The binder, an antibody Fv, covered a patch of helices and adjoining loops on a PIN domain-containing protein from Alphaproteobacteria. This surface mixed hydrophobic side chains and glycines with several aspartates and an arginine.

Target sequence: MIGLDTNLLVRYILDDDPHWSPIVTRFLDDNLSPERPGYINPVTLAELVWVLRRQPGYDRARLADVIDGLLVSDSLILGEADAVARALSGFRAGTAGFADHLIAELNQAAGAVRTVTLDRAAAKNPPFVPLSQEA

Starting antibody: VH: QVQLVQSGAEVKKPGASVKVSCKASGYIFTIFDIHWVRQAPGQGLEWMGRIIPVSGDTKYAPRLQDRVTMTRDTSTSTVYMELSSLRSEDTAVYYCARMPVNESARDYWGQGTTVTVSS VL: DVVMTQSPLSLPVTLGQPASISCKSSQSLVNSEGRTKLNWFQQRPGQSPRRLIYEASNRDSGVPDRFSGSGSGTDFTLKISRVEAEDVGVYYCMQYFTEVYTFGQGTRLEIK

Modelled complex:
Amino acid sequence: MIGLDTNLLVRYILDDDPHWSPIVTRFLDDNLSPERPGYINPVTLAELVWVLRRQPGYDRARLADVIDGLLVSDSLILGEADAVARALSGFRAGTAGFADHLIAELNQAAGAVRTVTLDRAAAKNPPFVPLSQEA
Amino acid sequence: QVQLVQSGAEVKKPGASVKVSCKASGYIFTIFDIHWVRQAPGQGLEWMGRIIPVSGDTKYAPRLQDRVTMTRDTSTSTVYMELSSLRSEDTAVYYCARMPVNESARDYWGQGTTVTVSS
Amino acid sequence: DVVMTQSPLSLPVTLGQPASISCKSSQSLVNSEGRTKLNWFQQRPGQSPRRLIYEASNRDSGVPDRFSGSGSGTDFTLKISRVEAEDVGVYYCMQYFTEVYTFGQGTRLEIK
């Protein structure tokens, strides 16, 4: 099992660097398989999505399809895959960012009964709750 | 290396259907879109549609949408294009292509599949 | 559908001379971010197409610097500063401004 860093995944998915992108593509093709998968932890995934959303053509629907494609690949293992899948479902259905959904799902997987936030968009989605106070 | 390998040439009669396959290798199939483009003899390129492999979601050229169906099999990394109710004007070379979302990324094309429709 | 119109459709050129291919779209190809959704493709005899230019003016990696793209809104030009024998083929513009992509008719470049 081989750990994959954000920069490597960015060059691979964007295929945008004439030097590094072919090297990365060949490396992944030569080394990843169902028997020896690549590993993407939740920190790397959140960072990858943040980088991709800044790129032309990567709207919410496209980002969701990328995350989904990584989850279902038999050559990859995503850390906390069940929490990632639930976060993806919330991301498709709502307006909050993917990282917000991932934070909440990881907290719930660790036993948290709710996730408290100051972010109004995130607070609209269970298990988020707003920190409500009179000013 | 990224490769798209298509099925072999087909000869069909008018009114039949044809199903062309495109097997992808050298990359993670589920994270890149596949397009189909055809070219009649001596003619230009015509975009037929695209499929998003992870979901199977499709978009078709309006001229063809009532006759074309694109599917995929993620277990074999293969995309299929089926064209029904064939006419002589459907005689063409059919290409699959991985066209990038990020415009600075390169495109990858299959070798083409010749489909001949004759009575 | 966005209609793409190329001219000329046939372009005989002497080796070493410049070539110019026009492409016009039925609507502006500039999106809300100011990006121009037009690509140029080359198809050499007996080969699959390949992209040369993206976003109207950017050369793909490995494309010789004798190729250049330019244009505004609806009017686009592909230029080859000095035609070489390997440039023989058909050149297509393609819009991807809408979800339904469309190609121009193609321009056949020949050495005379």
């Amino acid at each position: 099992m081989i750990g994959l860093d954000t920069n490597l995944l960015v060059r691979y998915i964007l295929d945008d660097d004439p030097h590094w992108s072919p090297i990365v593509t060949r490396f992944l093709d030569d080394n990843l398989s169902p028997e020896r998968p690549g590993y993407i932890n939740p920190v790397t995934l959140a960072e990858l999505v943040w980088v991709l959303r800044r790129q032309p053509g990567y709207d919410r629907a496209r980002l969701a399809d990328v995350i989904d494609g990584l989850l279902v690949s038999d050559s990859l293992i995503l850390g906390e895959a069940d929490a990632v899948a639930r976060a993806l479902s919330g991301f498709r259905a709502g307006t909050a960012g993917f990282a917000d959904h991932l934070i909440a799902e990881l907290n719930q997987a660790a036993g948290a009964v709710r996730t408290v936030t100051l972010d109004r968009a995130a607070a609209k989605n269970p298990p988020f709750v707003p920190l409500s106070q009179e000013a | 290396q990224v490769q798209l390998v298509q099925s072999g040439a087909e000869v069909k009669k008018p009114g039949a259907s044809v199903k062309v396959s495109c097997k992808a290798s050298g990359y993670i199939f589920t994270i890149f879109d596949i397009h189909w483009v055809r070219q009649a003899p001596g003619q230009g390129l015509e975009w037929m549609g695209r499929i998003i492999p992870v979901s199977g979601d499709t978009k078709y050229a309006p001229r063809l949408q009532d006759r074309v169906t694109m599917t995929r099999d993620t277990s074999t990394s293969t995309v299929y294009m089926e064209l029904s109710s064939l006419r002589s004007e459907d005689t063409a070379v059919y290409y699959c292509a991985r066209m990038p979302v990020n415009e600075s990324a390169r495109d990858y094309w299959g070798q083409g599949t010749t489909v001949t429709v004759s009575s | 559908d966005v209609v793409m119109t190329q001219s000329p459709l046939s372009l005989p050129v002497t080796l070493g001379q410049p070539a110019s291919i026009s492409c016009k779209s039925s609507q502006s190809l500039v999106n809300s971010e100011g990006r121009t959704k037009l690509n140029w493709f080359q198809q050499r005899p007996g080969q699959s197409p390949r992209r040369l230019i993206y976003e109207a003016s950017n050369r793909d990696s490995g494309v010789p610097d004798r190729f250049s793209g330019s244009g505004s809104g609806t009017d686009f030009t592909l230029k080859i500063s000095r035609v070489e024998a390997e440039d023989v083929g058909v050149y297509y513009c393609m819009q991807y401004f809408t979800e339904v992509y469309t190609f121009g008719q193609g321009t056949r470049l020949e050495i005379k």

All structures and outcomes described here were computed, so each verdict reflects a predicted interface and no laboratory measurement. Antibody residues are labelled heavy or light and numbered sequentially along each chain. Each variant was built on and compared with the reference, the best design up to that point.

## Variant 1: light Arg35 to Lys

Light Arg35, in CDR-L1, rested against target Pro56 and made the light chain's only steady contact. The substitution to Lys kept the positive charge.

This variant ranked lower than the reference and was set aside. It could not be placed reliably on the target, so its contacts were unknown. Charge alone was apparently not enough, and the flat end of arginine may have suited the proline ring better than the tip of lysine.

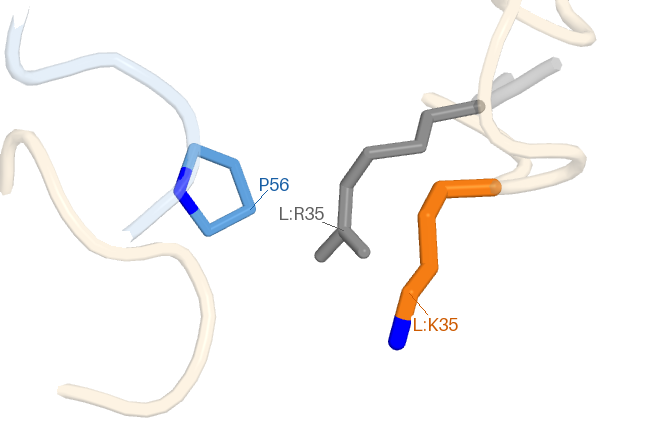
Light Arg35 to Lys is shown beside target Pro56, with the old side chain in gray, the new one in orange and the target in blue. Only one of the repeated predictions is pictured each time, with dashes for its possible hydrogen bonds; the text goes by what most predictions agree on, which may be fewer bonds.

## Variant 2: heavy Val101 to Lys

In CDR-H3, heavy Val101 nestled against target Gly57, Tyr58 and Arg62. Lys replaced it with a longer, charged side chain.

The substitution was predicted to weaken binding greatly, and Val stayed. No dependable model of the complex emerged, but a positive charge next to target Arg62 would plausibly be repelled, and valine's compact hydrophobic contact would be lost.

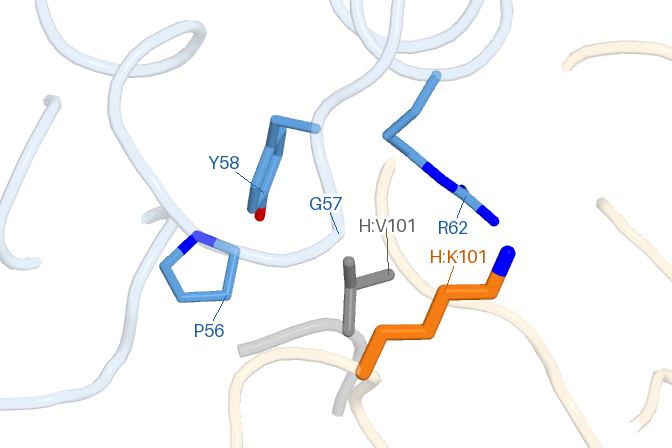
Heavy Val101 to Lys is overlaid on the reference pose, near target Pro56, Gly57, Tyr58 and Arg62.

## Variant 3: heavy Thr30 to Ser and Asp33 to Gln

Two CDR-H1 residues changed together. Heavy Thr30, which became Ser, had hydrogen-bonded to the backbone of target Gly69 and touched Gly69 and Val72. Heavy Asp33, which became Gln, had formed a salt bridge with target Arg62.

The pair scored far below the reference and was dropped, its binding geometry uncertain. Neutral Gln cannot form a salt bridge, and Ser keeps threonine's hydroxyl but lacks its methyl group. Either loss could have contributed.

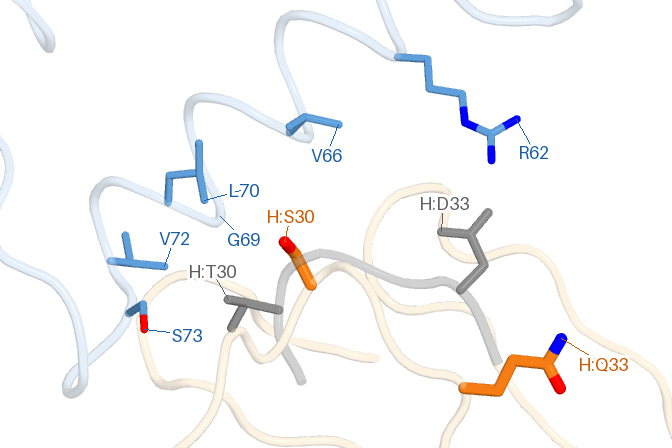
Heavy Thr30 to Ser and Asp33 to Gln appear with target residues including Arg62, Gly69 and Val72.

## Variant 4: heavy Thr30 to Val and Phe32 to Val

Val replaced both heavy Thr30, the hydrogen-bond partner of target Gly69, and heavy Phe32, which leaned on target Ile13.

Together they were expected to reduce affinity sharply, so neither was kept. The new contacts could not be established. Val resembles Thr in shape but has no hydroxyl, and it has much less reach than Phe, so the variant may have lost a hydrogen bond, hydrophobic packing or both.

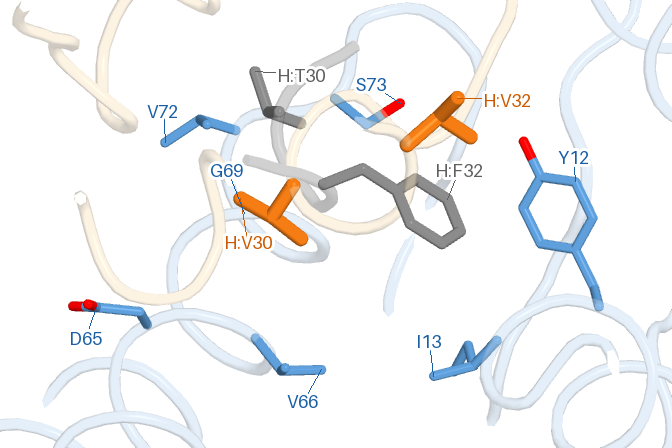
Heavy Thr30 to Val and Phe32 to Val are drawn with target residues including Tyr12, Ile13, Gly69 and Val72.

## Variant 5: heavy Ile31 to Leu

Heavy Ile31, in CDR-H1, sat against target Tyr12, Gly69 and Leu70. It was exchanged for its isomer, Leu.

This variant ranked far higher and became the reference. Leu touched the same target residues, so the contacts alone did not explain the gain. Leucine branches one carbon farther from the backbone, which may have let it settle more comfortably into this hydrophobic site.

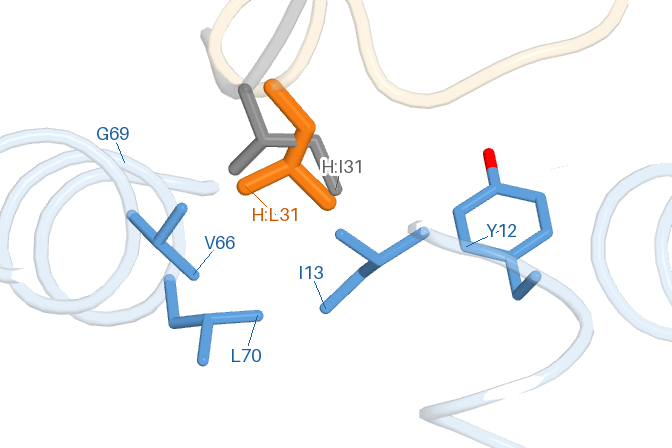
Heavy Ile31 to Leu is shown among target Tyr12, Ile13, Val66, Gly69 and Leu70.

## Variant 6: heavy Asn102 to Ile

Heavy Asn102, in CDR-H3, had hydrogen-bonded to the backbone of target Leu14 in the starting design, but now only grazed Leu14 and Asp16. It was changed to Ile.

The variant scored level with the reference, and Asn was retained. Ile lay against target Leu14, Pro56 and Tyr58. The added hydrophobic contact may simply have offset the loss of a polar group able to bond with the target.

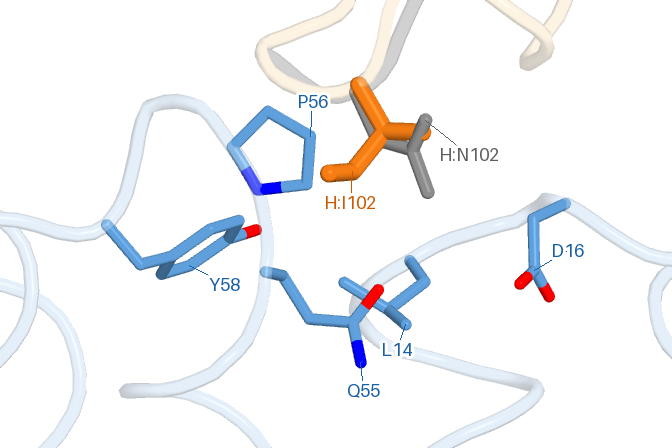
Heavy Asn102 to Ile appears with target Leu14, Asp16, Gln55, Pro56 and Tyr58.

## Variant 7: heavy Val54 to Asn

Heavy Val54, in CDR-H2, lay along a target helix at Asp65, Asp68 and Gly69. Asn put a polar amide in its place.

The change was expected to hurt badly and was not carried forward. Yet Asn hydrogen-bonded to target Asp68 and the backbone of Asp65, and still touched Gly69. A polar group must shed water to enter an interface, and these bonds probably failed to repay that cost or replace valine's close fit.

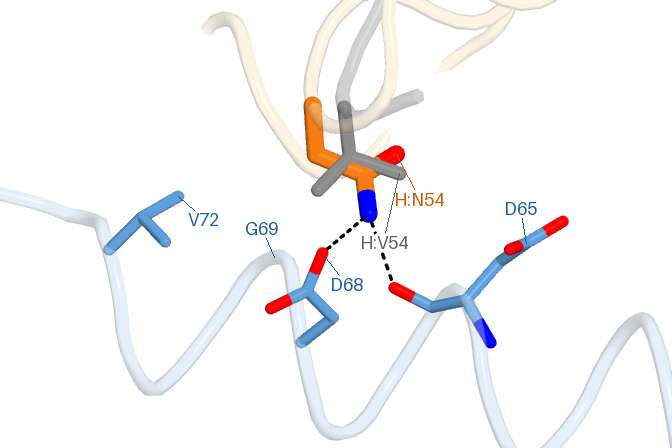
Heavy Val54 to Asn is shown against target Asp65, Asp68, Gly69 and Val72.

## Variant 8: heavy Ala105 to His

Heavy Ala105, in CDR-H3, touched target Asp15. His replaced its methyl side chain with one bearing a ring.

This variant ranked far below the reference, leaving Ala in place. No trustworthy pose was obtained, though the ring may have been too bulky for the space beside the target's Asp15 loop.

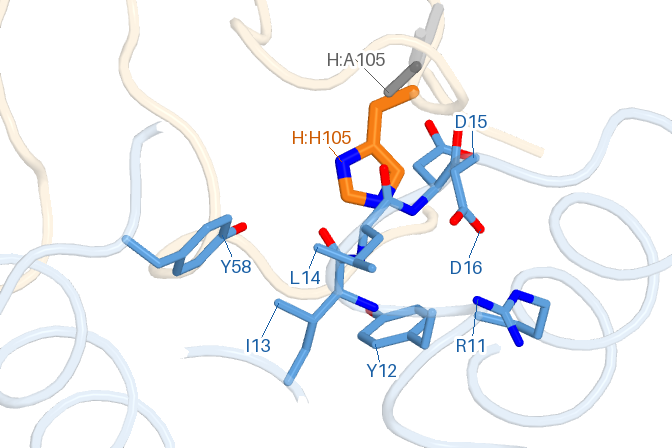
Heavy Ala105 to His is overlaid on the reference pose, near target residues including Leu14, Asp15 and Asp16.

## Variant 9: heavy Asp107 to Gln and light Tyr96 to Thr

Heavy Asp107 in CDR-H3 became Gln, and light Tyr96 in CDR-L3 became Thr. Neither original residue made lasting contact with the target.

The pair was predicted to strengthen binding, and both entered the reference. The new residues also lacked steady contacts, but light Glu33 now met target Pro56. The effect was presumably indirect, perhaps through shifted loops or less negative charge facing an aspartate-rich surface, and could not be assigned to either substitution alone.

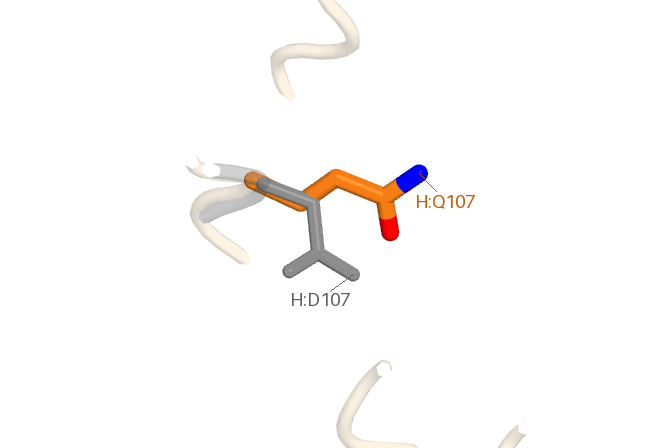
Heavy Asp107 to Gln is shown with no target residue near enough to draw.

## Variant 10: heavy Pro100 to Gly

Heavy Pro100, in CDR-H3, had no consistent partner on the target. The substitution to Gly swapped the most constrained backbone for the most flexible.

It was expected to enhance affinity and was carried forward. Gly made no steady contact itself, but heavy Arg106 took over from heavy Ala105 against target Asp15. Freeing the backbone probably let the loop rearrange and bring a positive side chain to that aspartate.

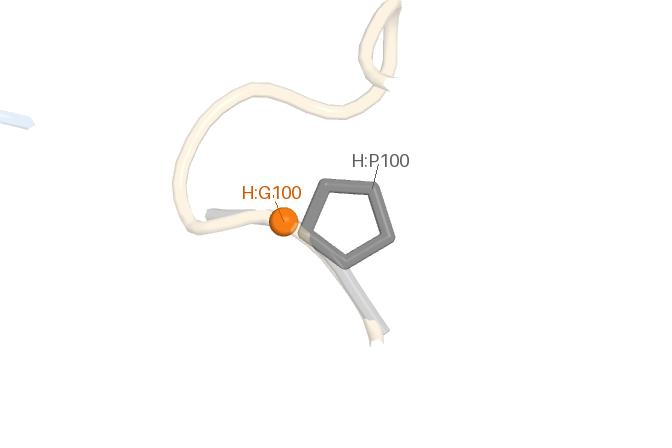
Heavy Pro100 to Gly is shown with no target residue in drawing range.

## Variant 11: heavy Val101 to Ile and Ala105 to Thr

Heavy Val101, still against target Gly57, Tyr58 and Arg62, became Ile. Heavy Ala105, now only brushing target Leu14, Asp15 and Asp16, became Thr.

Predicted binding was essentially unchanged, and the reference stood. Ile kept valine's partners, while Thr touched target Leu14 and hydrogen-bonded to its backbone. Both positions seemed to accept modest growth, with no net benefit.

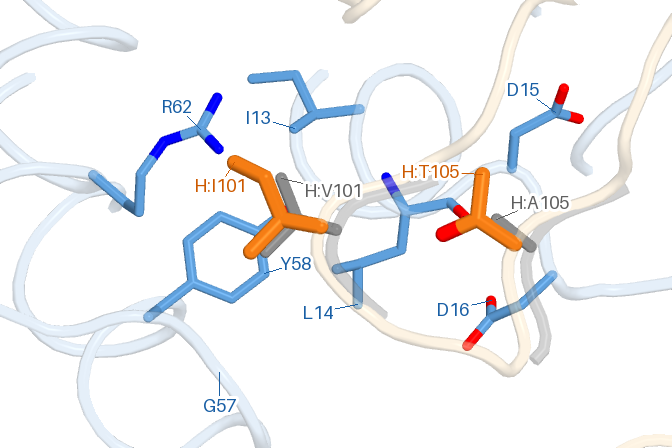
Heavy Val101 to Ile and Ala105 to Thr appear with target residues including Leu14, Gly57, Tyr58 and Arg62.

## Variant 12: heavy Val101 to Ile and Asn102 to Met

Heavy Val101 to Ile, at the same target site, was next paired with heavy Asn102 to Met. In this reference, Asn102 touched target Leu14 and Tyr58, hydrogen-bonding to Tyr58 and the Leu14 backbone.

The variant ranked alongside the reference and was not adopted. Ile again preserved valine's contacts, and Met stretched across target Leu14, Asp16, Gln55, Pro56 and Tyr58. Broader packing may have roughly balanced the lost hydrogen bonds.

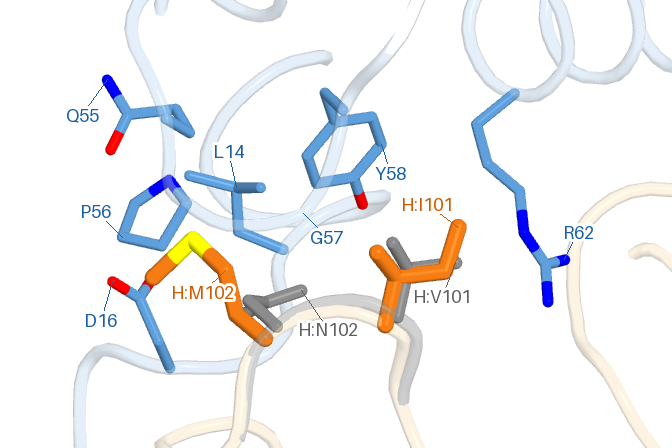
Heavy Val101 to Ile and Asn102 to Met are drawn with target residues including Leu14, Pro56, Tyr58 and Arg62.

## Variant 13: heavy Glu103 to Gln and Ala105 to Ser

Heavy Glu103, a CDR-H3 residue without a stable target contact, became Gln. Heavy Ala105, at the fringe of target Leu14, Asp15 and Asp16, became Ser.

The pair was expected neither to help nor to hurt, so the reference was kept. Gln found no regular partner, and Ser hydrogen-bonded to the backbone of target Leu14. As with Thr, that bond may have been worth little more than the bonds to water it replaced.

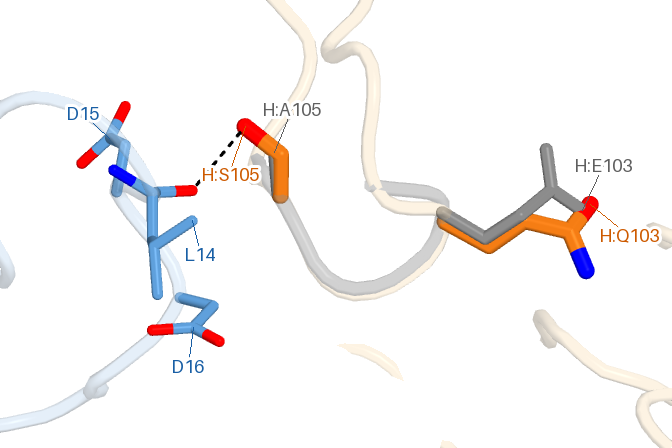
Heavy Glu103 to Gln and Ala105 to Ser are shown with target Leu14, Asp15 and Asp16.

## Variant 14: light Arg35 to Asn

Light Arg35, still resting on target Pro56, was changed to the shorter, neutral Asn.

The two designs scored about the same, and Arg remained. Asn only skimmed Pro56, suggesting that neither close packing nor positive charge was essential here. Losing arginine's contact was therefore an incomplete explanation for the Lys result, which may have reflected lysine itself or the earlier reference.

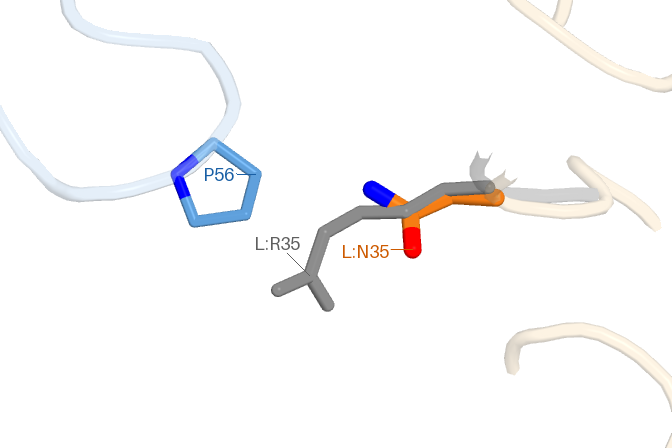
Light Arg35 to Asn is shown beside target Pro56.

## What the predictions favored

The best design was variant 10, which ranked far above the start. It carried heavy Ile31 to Leu, Pro100 to Gly and Asp107 to Gln, together with light Tyr96 to Thr, and its interface was predicted with confidence.

Final antibody: VH: QVQLVQSGAEVKKPGASVKVSCKASGYIFTLFDIHWVRQAPGQGLEWMGRIIPVSGDTKYAPRLQDRVTMTRDTSTSTVYMELSSLRSEDTAVYYCARMGVNESARQYWGQGTTVTVSS VL: DVVMTQSPLSLPVTLGQPASISCKSSQSLVNSEGRTKLNWFQQRPGQSPRRLIYEASNRDSGVPDRFSGSGSGTDFTLKISRVEAEDVGVYYCMQTFTEVYTFGQGTRLEIK

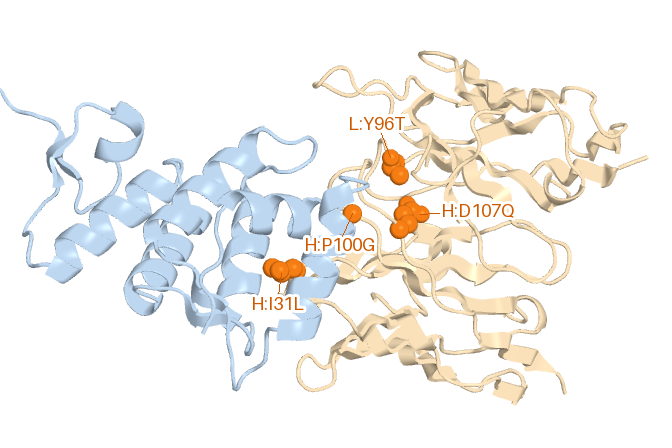
The whole final complex is shown with the target in pale blue, the binder in pale orange and the side chains that differ from the start as orange spheres.

The heavy chain carried nearly all of the modelled interface. The predictions favored hydrophobic side chains around target Tyr12, supplied by heavy Ile28, Leu31 and Phe32, with Leu strongly preferred to Ile at position 31. They also favored compact nonpolar residues at heavy 54, against the target helix, and heavy 101, beside target Tyr58. Heavy Thr30 offered a hydroxyl to the backbone of target Gly69, and heavy Asp33 a negative charge to target Arg62, although neither was changed alone.

The target's acidic loop was met by positive and polar side chains: heavy Arg98, Arg106 and Tyr108 at Asp15, and heavy Ser104 at Asp16. Gly at heavy 100 appeared to support this arrangement, and heavy Gln107 with light Thr96 was favored as a pair despite making no direct contact. There was latitude at heavy 102 for Asn, Ile or Met, and at heavy 105 for Ala, Ser or Thr.

The predictions argued against Lys at heavy 101 or light 35, bulky His at heavy 105, and the paired substitutions that removed heavy Thr30 along with Phe32 or Asp33. They also disfavored polar Asn at heavy 54, even with its added hydrogen bonds. On this surface, they favored a close hydrophobic fit and complementary charges over simply adding contacts.